Q: The target is N-acetylneuraminate epimerase from Bacteroidales: MDFYKYSPQTDTWETGVSIQGTKRGNATSFVINNKAYVVGGINNATYPTDFWMFDPDTQTWEQKAHIGDKTDSDFDDDYTTIARLNTVSFVINGLGYLSTGETGSLNSYTWEYNPTTDRWTQRTSFEGSARTGAVGFSIDNRGFVLTGVGSTTSTSLYFDDMWEFKPRDEYSEYD

The starting minibinder is: RYQLVVVVNGEAFIFSGGSAEEMRRLVSAVKRLLRYLGLDEYLDKIQVIRDPTPESTREAIRELLRR

Modelled complex:
Amino acid sequence: MDFYKYSPQTDTWETGVSIQGTKRGNATSFVINNKAYVVGGINNATYPTDFWMFDPDTQTWEQKAHIGDKTDSDFDDDYTTIARLNTVSFVINGLGYLSTGETGSLNSYTWEYNPTTDRWTQRTSFEGSARTGAVGFSIDNRGFVLTGVGSTTSTSLYFDDMWEFKPRDEYSEYD
Amino acid sequence: RYQLVVVVNGEAFIFSGGSAEEMRRLVSAVKRLLRYLGLDEYLDKIQVIRDPTPESTREAIRELLRR
């Protein structure tokens, strides 16, 4: 299930852009500050770790920091679960988020991307049942996970639920 | 092939792919989300398109933005 957001005011589309670099299927994208980011997916049973940003004003791709290369990063050595397929994405307060999806088994990891620093930070995992093929929905600066499948076989755990991601769930001063 | 178009606050959200049954579940979830957010006026701004083309998608968006 692919997700696109169209803004009639700016005649712009969010997500769904074909990328340069490693070919991939079932990747995830998100848009921050009019730049489209594409991450994850699968290519020939491998999970690509290159990460790309498309600038629609210049019509060019820029490679961002790799999301799975543990050999060159003392302070980025926690990037063990970003690369996967069929994740949801959403944007809250100018930060990108990836959650849910699979790497052969379903997982619930949630990662936050900061375009100012070009860094990912792991956040609270998705608290519903692990799933793939769910839909992410960014609205009113809030992120939601809708639907999805808990099994990739005919023995279906098809979800029809809704969850809200709360970025400050890690002990917000309001809570 | 199916596409779901949802219009909220002058923005169109498009979901592509999935089976008819998956689309039905997604429509139900989107409606529950809209009610949860107090956006009930947009419950009628949802359209499923079978075998979409870029033009049919754009026309659906224009129609939903009108009401």
């Amino acid at each position: 299930m692919d997700f696109y957001k169209y803004s009639p005011q700016t005649d712009t589309w969010e997500t769904g852009v074909s990328i340069q670099g490693t070919k991939r299927g079932n990747a995830t994208s998100f848009v921050i500050n009019n730049k489209a980011y594409v991450v994850g997916g699968i290519n020939n049973a491998t999970y690509p770790t290159d990460f790309w940003m498309f600038d629609p004003d210049t019509q060019t791709w820029e490679q961002k920091a790799h999301i799975g290369d543990k050999t060159d990063s003392d302070f980025d050595d926690d990037y063990t679960t970003i690369a996967r397929l069929n994740t949801v994405s959403f944007v809250i307060n100018g930060l990108g988020y990836l959650s849910t999806g699979e790497t052969g088994s379903l997982n619930s990891y949630t990662w936050e991307y900061n375009p100012t620093t070009d860094r990912w930070t792991q956040r609270t995992s998705f608290e519903g049942s692990a799933r793939t093929g769910a839909v992410g929905f960014s609205i009113d600066n809030r992120g939601f996970v809708l639907t999805g499948v808990g099994s990739t076989t005919s023995t279906s755990l098809y979800f029809d639920d809704m969850w809200e991601f709360k970025p400050r769930d890690e002990y917000s001063e309001y809570d | 092939r199916y596409q779901l178009v949802v219009v909220v606050n002058g923005e169109a959200f498009i979901f592509s792919g999935g089976s008819a049954e998956e689309m039905r579940r997604l429509v139900s979830a989107v409606k529950r989300l809209l009610r949860y957010l107090g956006l009930d006026e947009y419950l009628d701004k949802i359209q499923v398109i079978r075998d979409p083309t870029p033009e049919s998608t754009r026309e659906a968006i224009r129609e939903l933005l009108r009401r």

A: All structures and binding effects here are computed predictions, not measurements.

Q: Binder Glu22, on the first helix, grazes target Val149 and Tyr158. Before I order E22S, does it hurt binding?

A: No, it's predicted to be essentially neutral, and the baseline stays. Serine makes no lasting contact, suggesting the glutamate contributes little.

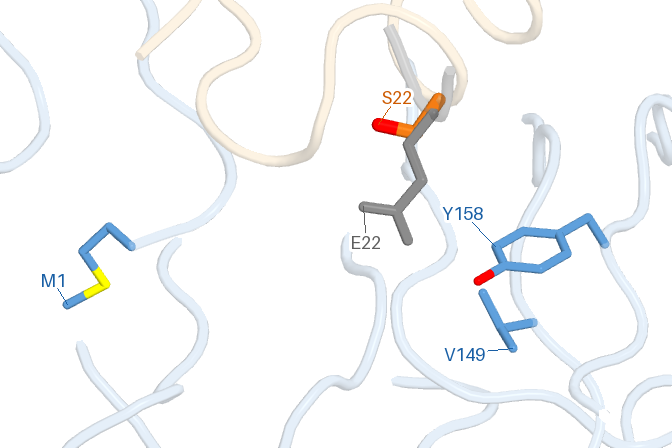
E22S, with the old side chain gray, the new one orange, and target Met1, Val149 and Tyr158 blue. The close-ups each come from a single predicted structure, whose polar contacts are dashed; the text counts only contacts that most of the models share.

Q: Binder Gly10, in a loop, brushes target Pro8. Is G10F better, worse or equivalent?

A: Equivalent in the prediction, so it isn't kept. The added ring finds no steady partner on the target.

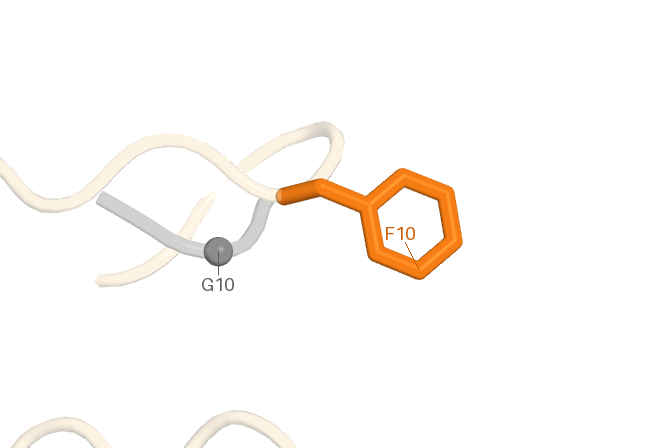
G10F, with no target residue near enough to draw.

Q: On the first helix, binder Arg32 hydrogen-bonds to the backbone of target Asp160. Does R32K impair binding?

A: No, it improves predicted binding and becomes the baseline. Lysine keeps that bond, adds a salt bridge to Asp160 and lies against target Tyr174 and Asp175. The shorter side chain may place its charge better in this acidic patch.

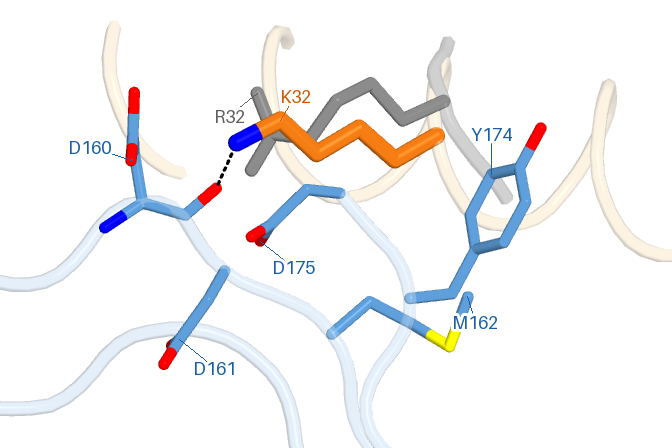
R32K beside target Asp160, Tyr174 and Asp175.

Q: Binder Leu26, on that helix, nestles against target Met1, Val135, Leu146 and Thr147. Is L26I likely to hurt?

A: Yes, a large loss is predicted. Of those partners only Val135 remains, and the binder shifts. Branching next to the backbone probably denies isoleucine the reach of leucine.

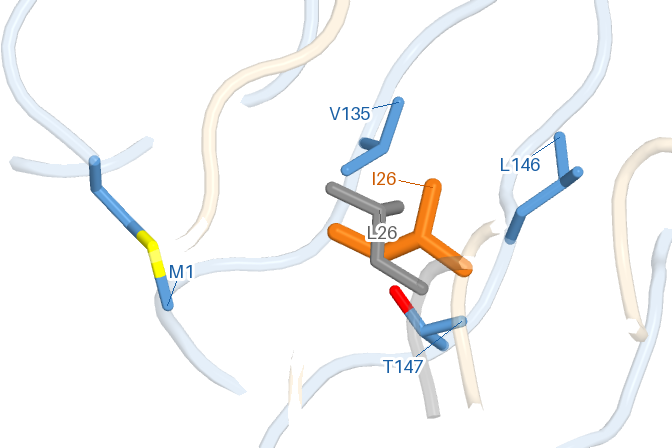
L26I among target Met1, Val135, Leu146 and Thr147.

Q: One turn along, binder Ala29 touches target Leu146. Does A29E make the binder less effective?

A: Yes, far less, as modelled. The binder can't be placed reliably, so its contacts offer no explanation. A larger, charged residue plausibly fits poorly against that leucine.

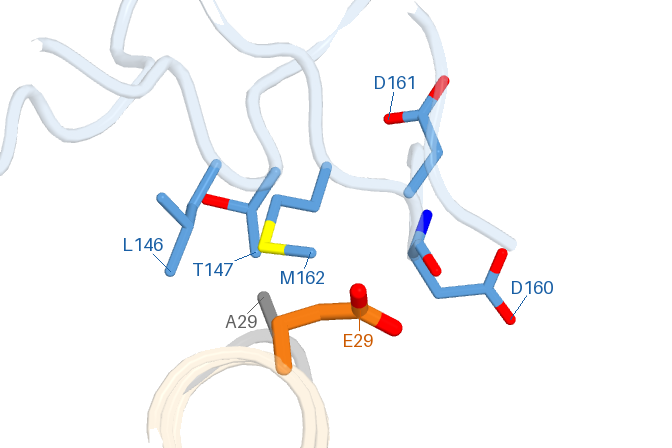
A29E near target Leu146, Thr147 and Asp160.

Q: Binder Phe13, on the second strand, meets target Phe3 and Phe137. Suppose this round introduces F13P: what happens?

A: Binding is expected to weaken. Proline retains Phe137 but loses Phe3, and binder Ile14 loses its backbone hydrogen bond to target Tyr4. The missing aromatic ring probably matters, and proline may also distort the strand.

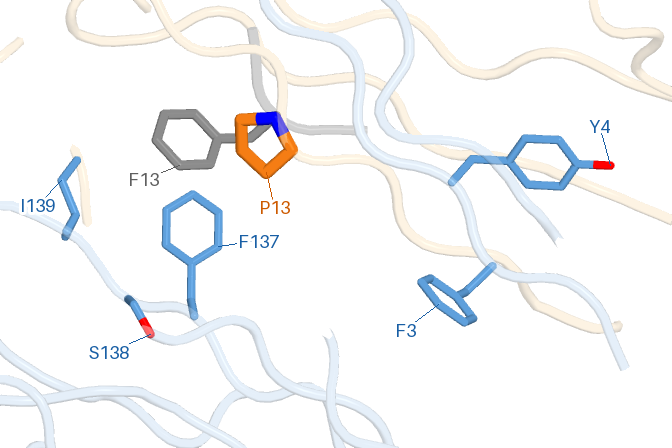
F13P beside target Phe3, Tyr4 and Phe137.

Q: Binder Tyr36, on the first helix, contacts target Phe144, Met162 and Tyr174 and hydrogen-bonds to Glu164. Before I order Y36K, does it hurt?

A: Yes, predicted binding suffers badly. Lysine keeps only Met162, and the binder moves. A flexible chain apparently can't replace the ring's broad surface and its hydroxyl.

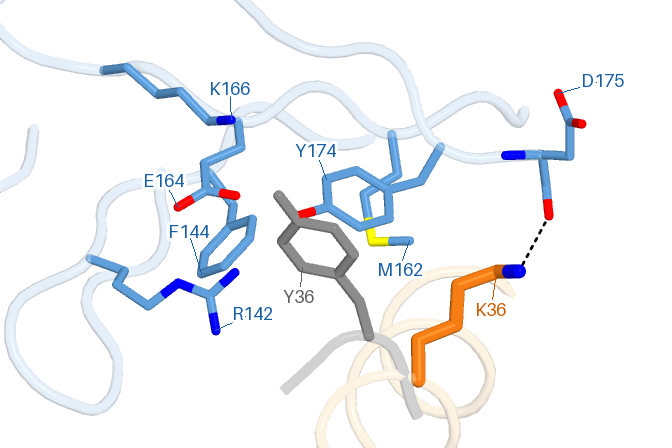
Y36K among target Phe144, Met162, Glu164 and Tyr174.

Q: Back at binder Phe13, against target Phe3 and Phe137, how would you evaluate F13D?

A: A worse binder, by prediction. Aspartate still touches Phe137 and gains a salt bridge to target Lys5, but loses Phe3. As with proline, the likely cost is lost aromatic packing.

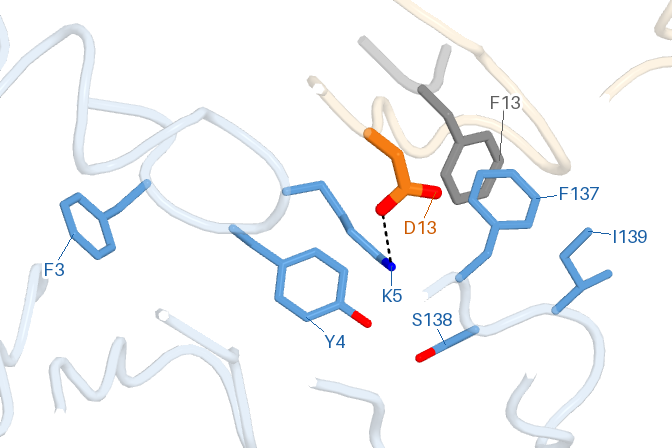
F13D near target Phe3, Lys5 and Phe137.

Q: Binder Lys32 bonds with target Asp160 and touches Tyr174 and Asp175. Does K32Y impair binding?

A: Yes, modelled binding is severely impaired. Tyrosine rests against target Met162, Tyr174 and Asp175 but forms neither the salt bridge nor the hydrogen bond to Asp160. Packing alone seems insufficient here.

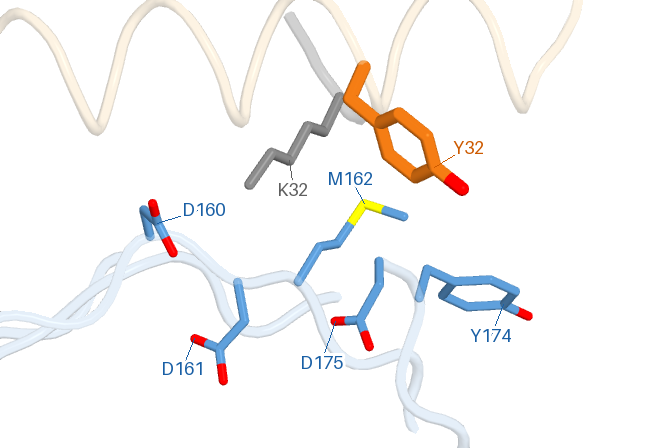
K32Y beside target Asp160, Met162, Tyr174 and Asp175.

Q: Could you tell me whether A29Q is likely to hurt, where binder Ala29 meets target Leu146?

A: Yes, it's predicted to hurt. Glutamine adds contacts with target Thr147, Asp160 and Asp161 and hydrogen-bonds to the Asp160 backbone, while binder Lys32 loses its bonds there. Together with glutamate, this suggests there is little room for a long side chain.

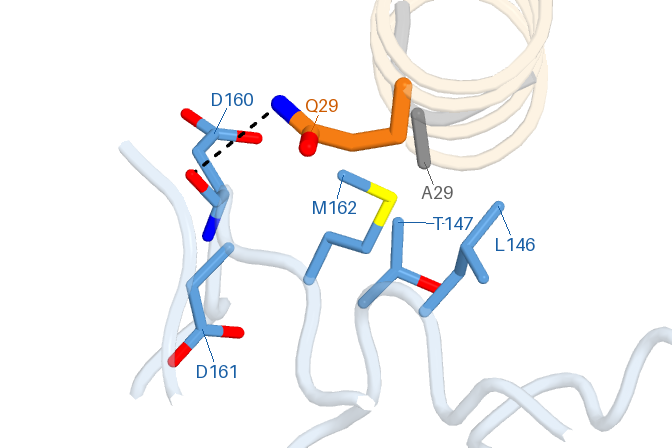
A29Q among target Leu146, Thr147, Asp160 and Asp161.

Q: Binder Ile14, on the second strand, touches target Tyr4 and Trp13 and pairs backbones with Tyr4. Does I14K render the binder less effective?

A: No, it's predicted to be more effective, and joins R32K in the baseline. Lysine still touches both rings, though the Tyr4 pairing disappears, as does that of binder Ser16 with target Asp2. These contacts don't explain the gain.

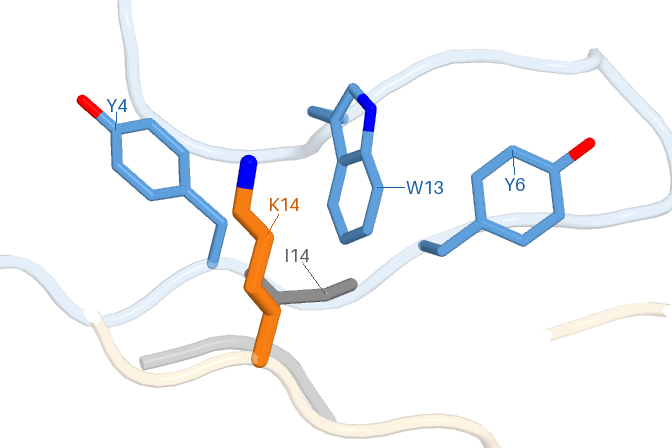
I14K beside target Tyr4, Tyr6 and Trp13.

Q: Binder Leu37, on the first helix, leans on target Phe144. What would happen with L37H?

A: Computed binding weakens sharply, and no dependable bound arrangement emerges. Histidine may be too polar for this hydrophobic spot.

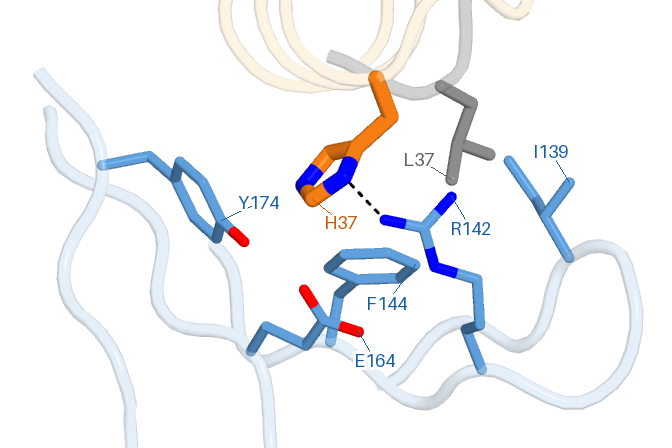
L37H near target Ile139, Arg142 and Phe144.

Q: Binder Ser28, on the same helix, hydrogen-bonds to target Asp160. Before S28R goes on my order sheet, does it hurt?

A: No, it's about neutral in the prediction, so the baseline keeps serine. Arginine forms a salt bridge with Asp160, seemingly trading one polar contact for another of similar worth.

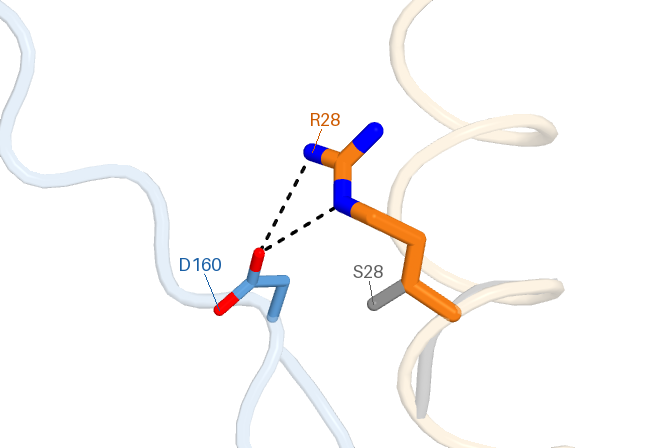
S28R beside target Asp160.

Q: Binder Phe15, on the second strand, covers target Val135 and Phe137. Is F15Q better, worse or equivalent?

A: Far worse, as predicted. The placement is too uncertain to read contacts from, but polar glutamine is presumably a poor cover for these hydrophobic residues.

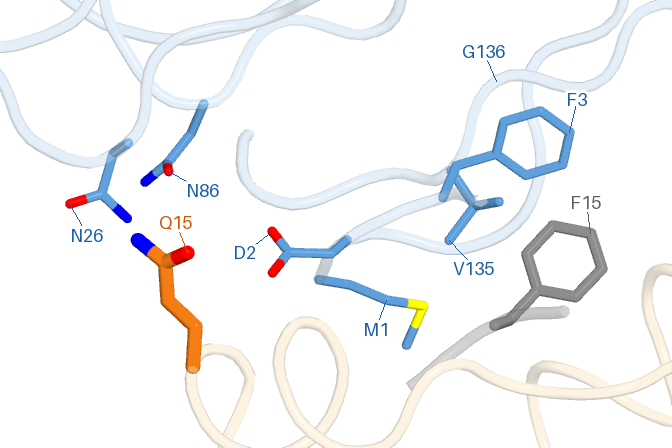
F15Q, with the variant overlaid on the earlier design's pose, near target Met1, Phe3 and Val135.

Q: Binder Leu26 now contacts target Val135, Leu146 and Thr147. Does L26V impair binding?

A: Yes, predicted binding drops steeply. Valine touches target Met1 and Val135 but, like isoleucine, misses Leu146 and Thr147. Both mutations suggest that leucine's shape matters beyond its hydrophobicity.

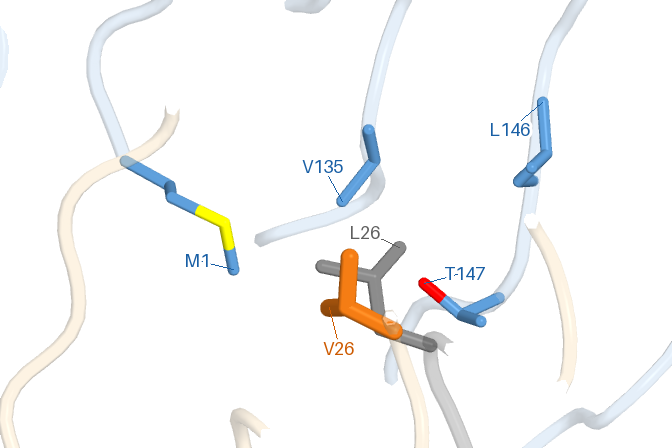
L26V among target Met1, Val135, Leu146 and Thr147.

Q: Binder Leu33, on the first helix, sits against target Phe137, Phe144 and Met162. Is L33V likely to hurt?

A: No, it's expected to help, and it enters the baseline. Valine keeps the same partners while the binder shifts. A smaller side chain may let the helix settle better, though the contacts alone don't establish that.

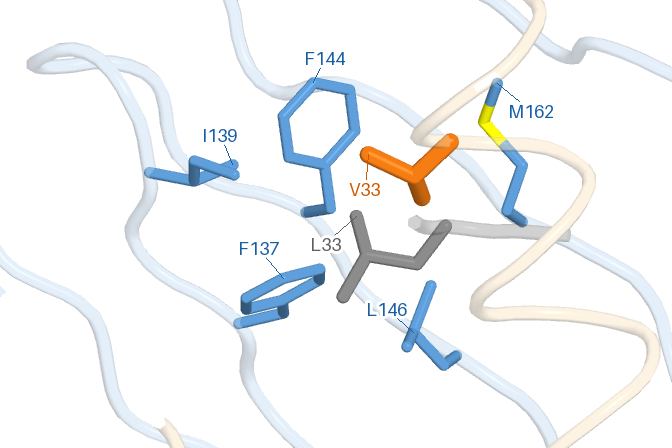
L33V among target Phe137, Phe144 and Met162.

Q: Binder Lys32 still bonds with target Asp160 and touches Asp175. Does K32F make the binder less effective?

A: Yes, much less, by prediction. Phenylalanine contacts only target Met162, the binder moves, and its Tyr36 loses the hydrogen bond to target Glu164. As with tyrosine, giving up the Asp160 bonds is the likely cause.

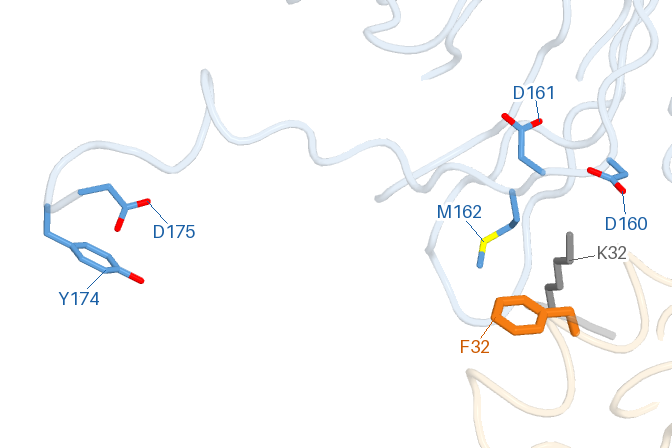
K32F beside target Asp160, Met162 and Asp175.

Q: Binder Lys14 now only skims target Thr10, Asp11 and Thr12. Suppose this round restores isoleucine with K14I: what happens?

A: Predicted binding weakens, so lysine stays. Isoleucine regains the backbone bond to target Tyr4 and the packing with Tyr4 and Trp13. Again the contacts don't explain the preference for lysine.

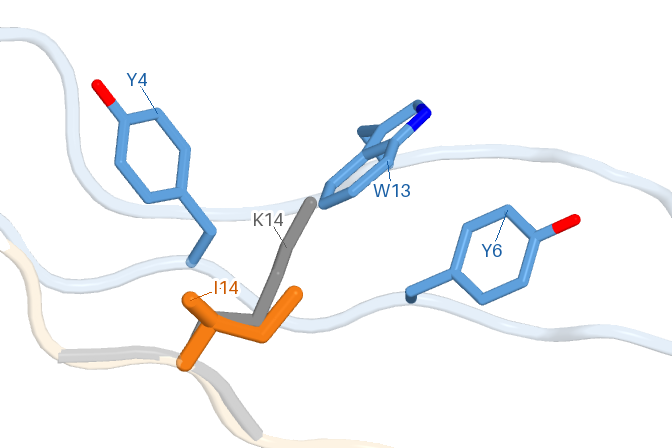
K14I, with the old binder overlaid on the new pose, near target Tyr4, Tyr6 and Trp13.

Q: Which design is best overall?

A: The one carrying R32K, I14K and L33V, with a confidently modelled interface and far better predicted binding than the start: RYQLVVVVNGEAFKFSGGSAEEMRRLVSAVKKVLRYLGLDEYLDKIQVIRDPTPESTREAIRELLRR

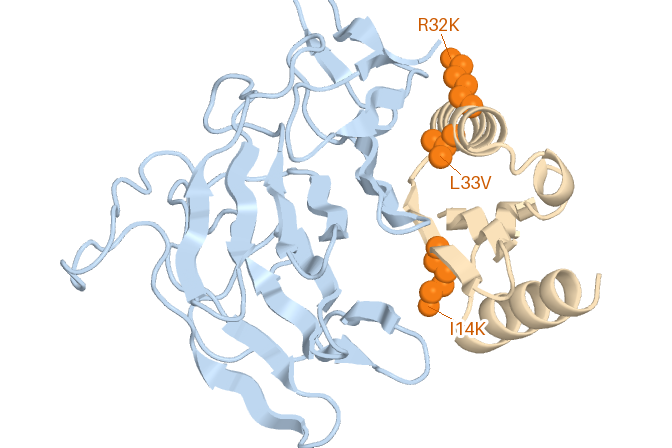
The final complex, with the target pale blue, the binder pale orange and the side chains changed by I14K, R32K and L33V as orange spheres.

Q: What does this target want from a binder?

A: The predictions favor hydrophobic cover for the target's strand residues Val135, Phe137, Ile139, Phe144, Leu146 and Met162. The binder supplies it with Val8 and the aromatic Phe13 and Phe15 on its strands, and Leu26, Ala29, Val33 and Leu37 on its first helix. Shape matters: leucine beats valine at 26, the reverse holds at 33, and 29 seems best kept small.

Beside that patch, they favor binder Lys32 bonding with target Asp160, and binder Tyr36 combining ring packing with a hydrogen bond to target Glu164. Lysine is preferred to isoleucine at binder position 14 for unclear reasons, while the mutations at 10, 22 and 28 matter little.

They disfavor aromatic residues at binder position 32, long polar ones at 29, isoleucine or valine at 26, proline at 13, and polar or charged replacements at 13, 15, 36 and 37.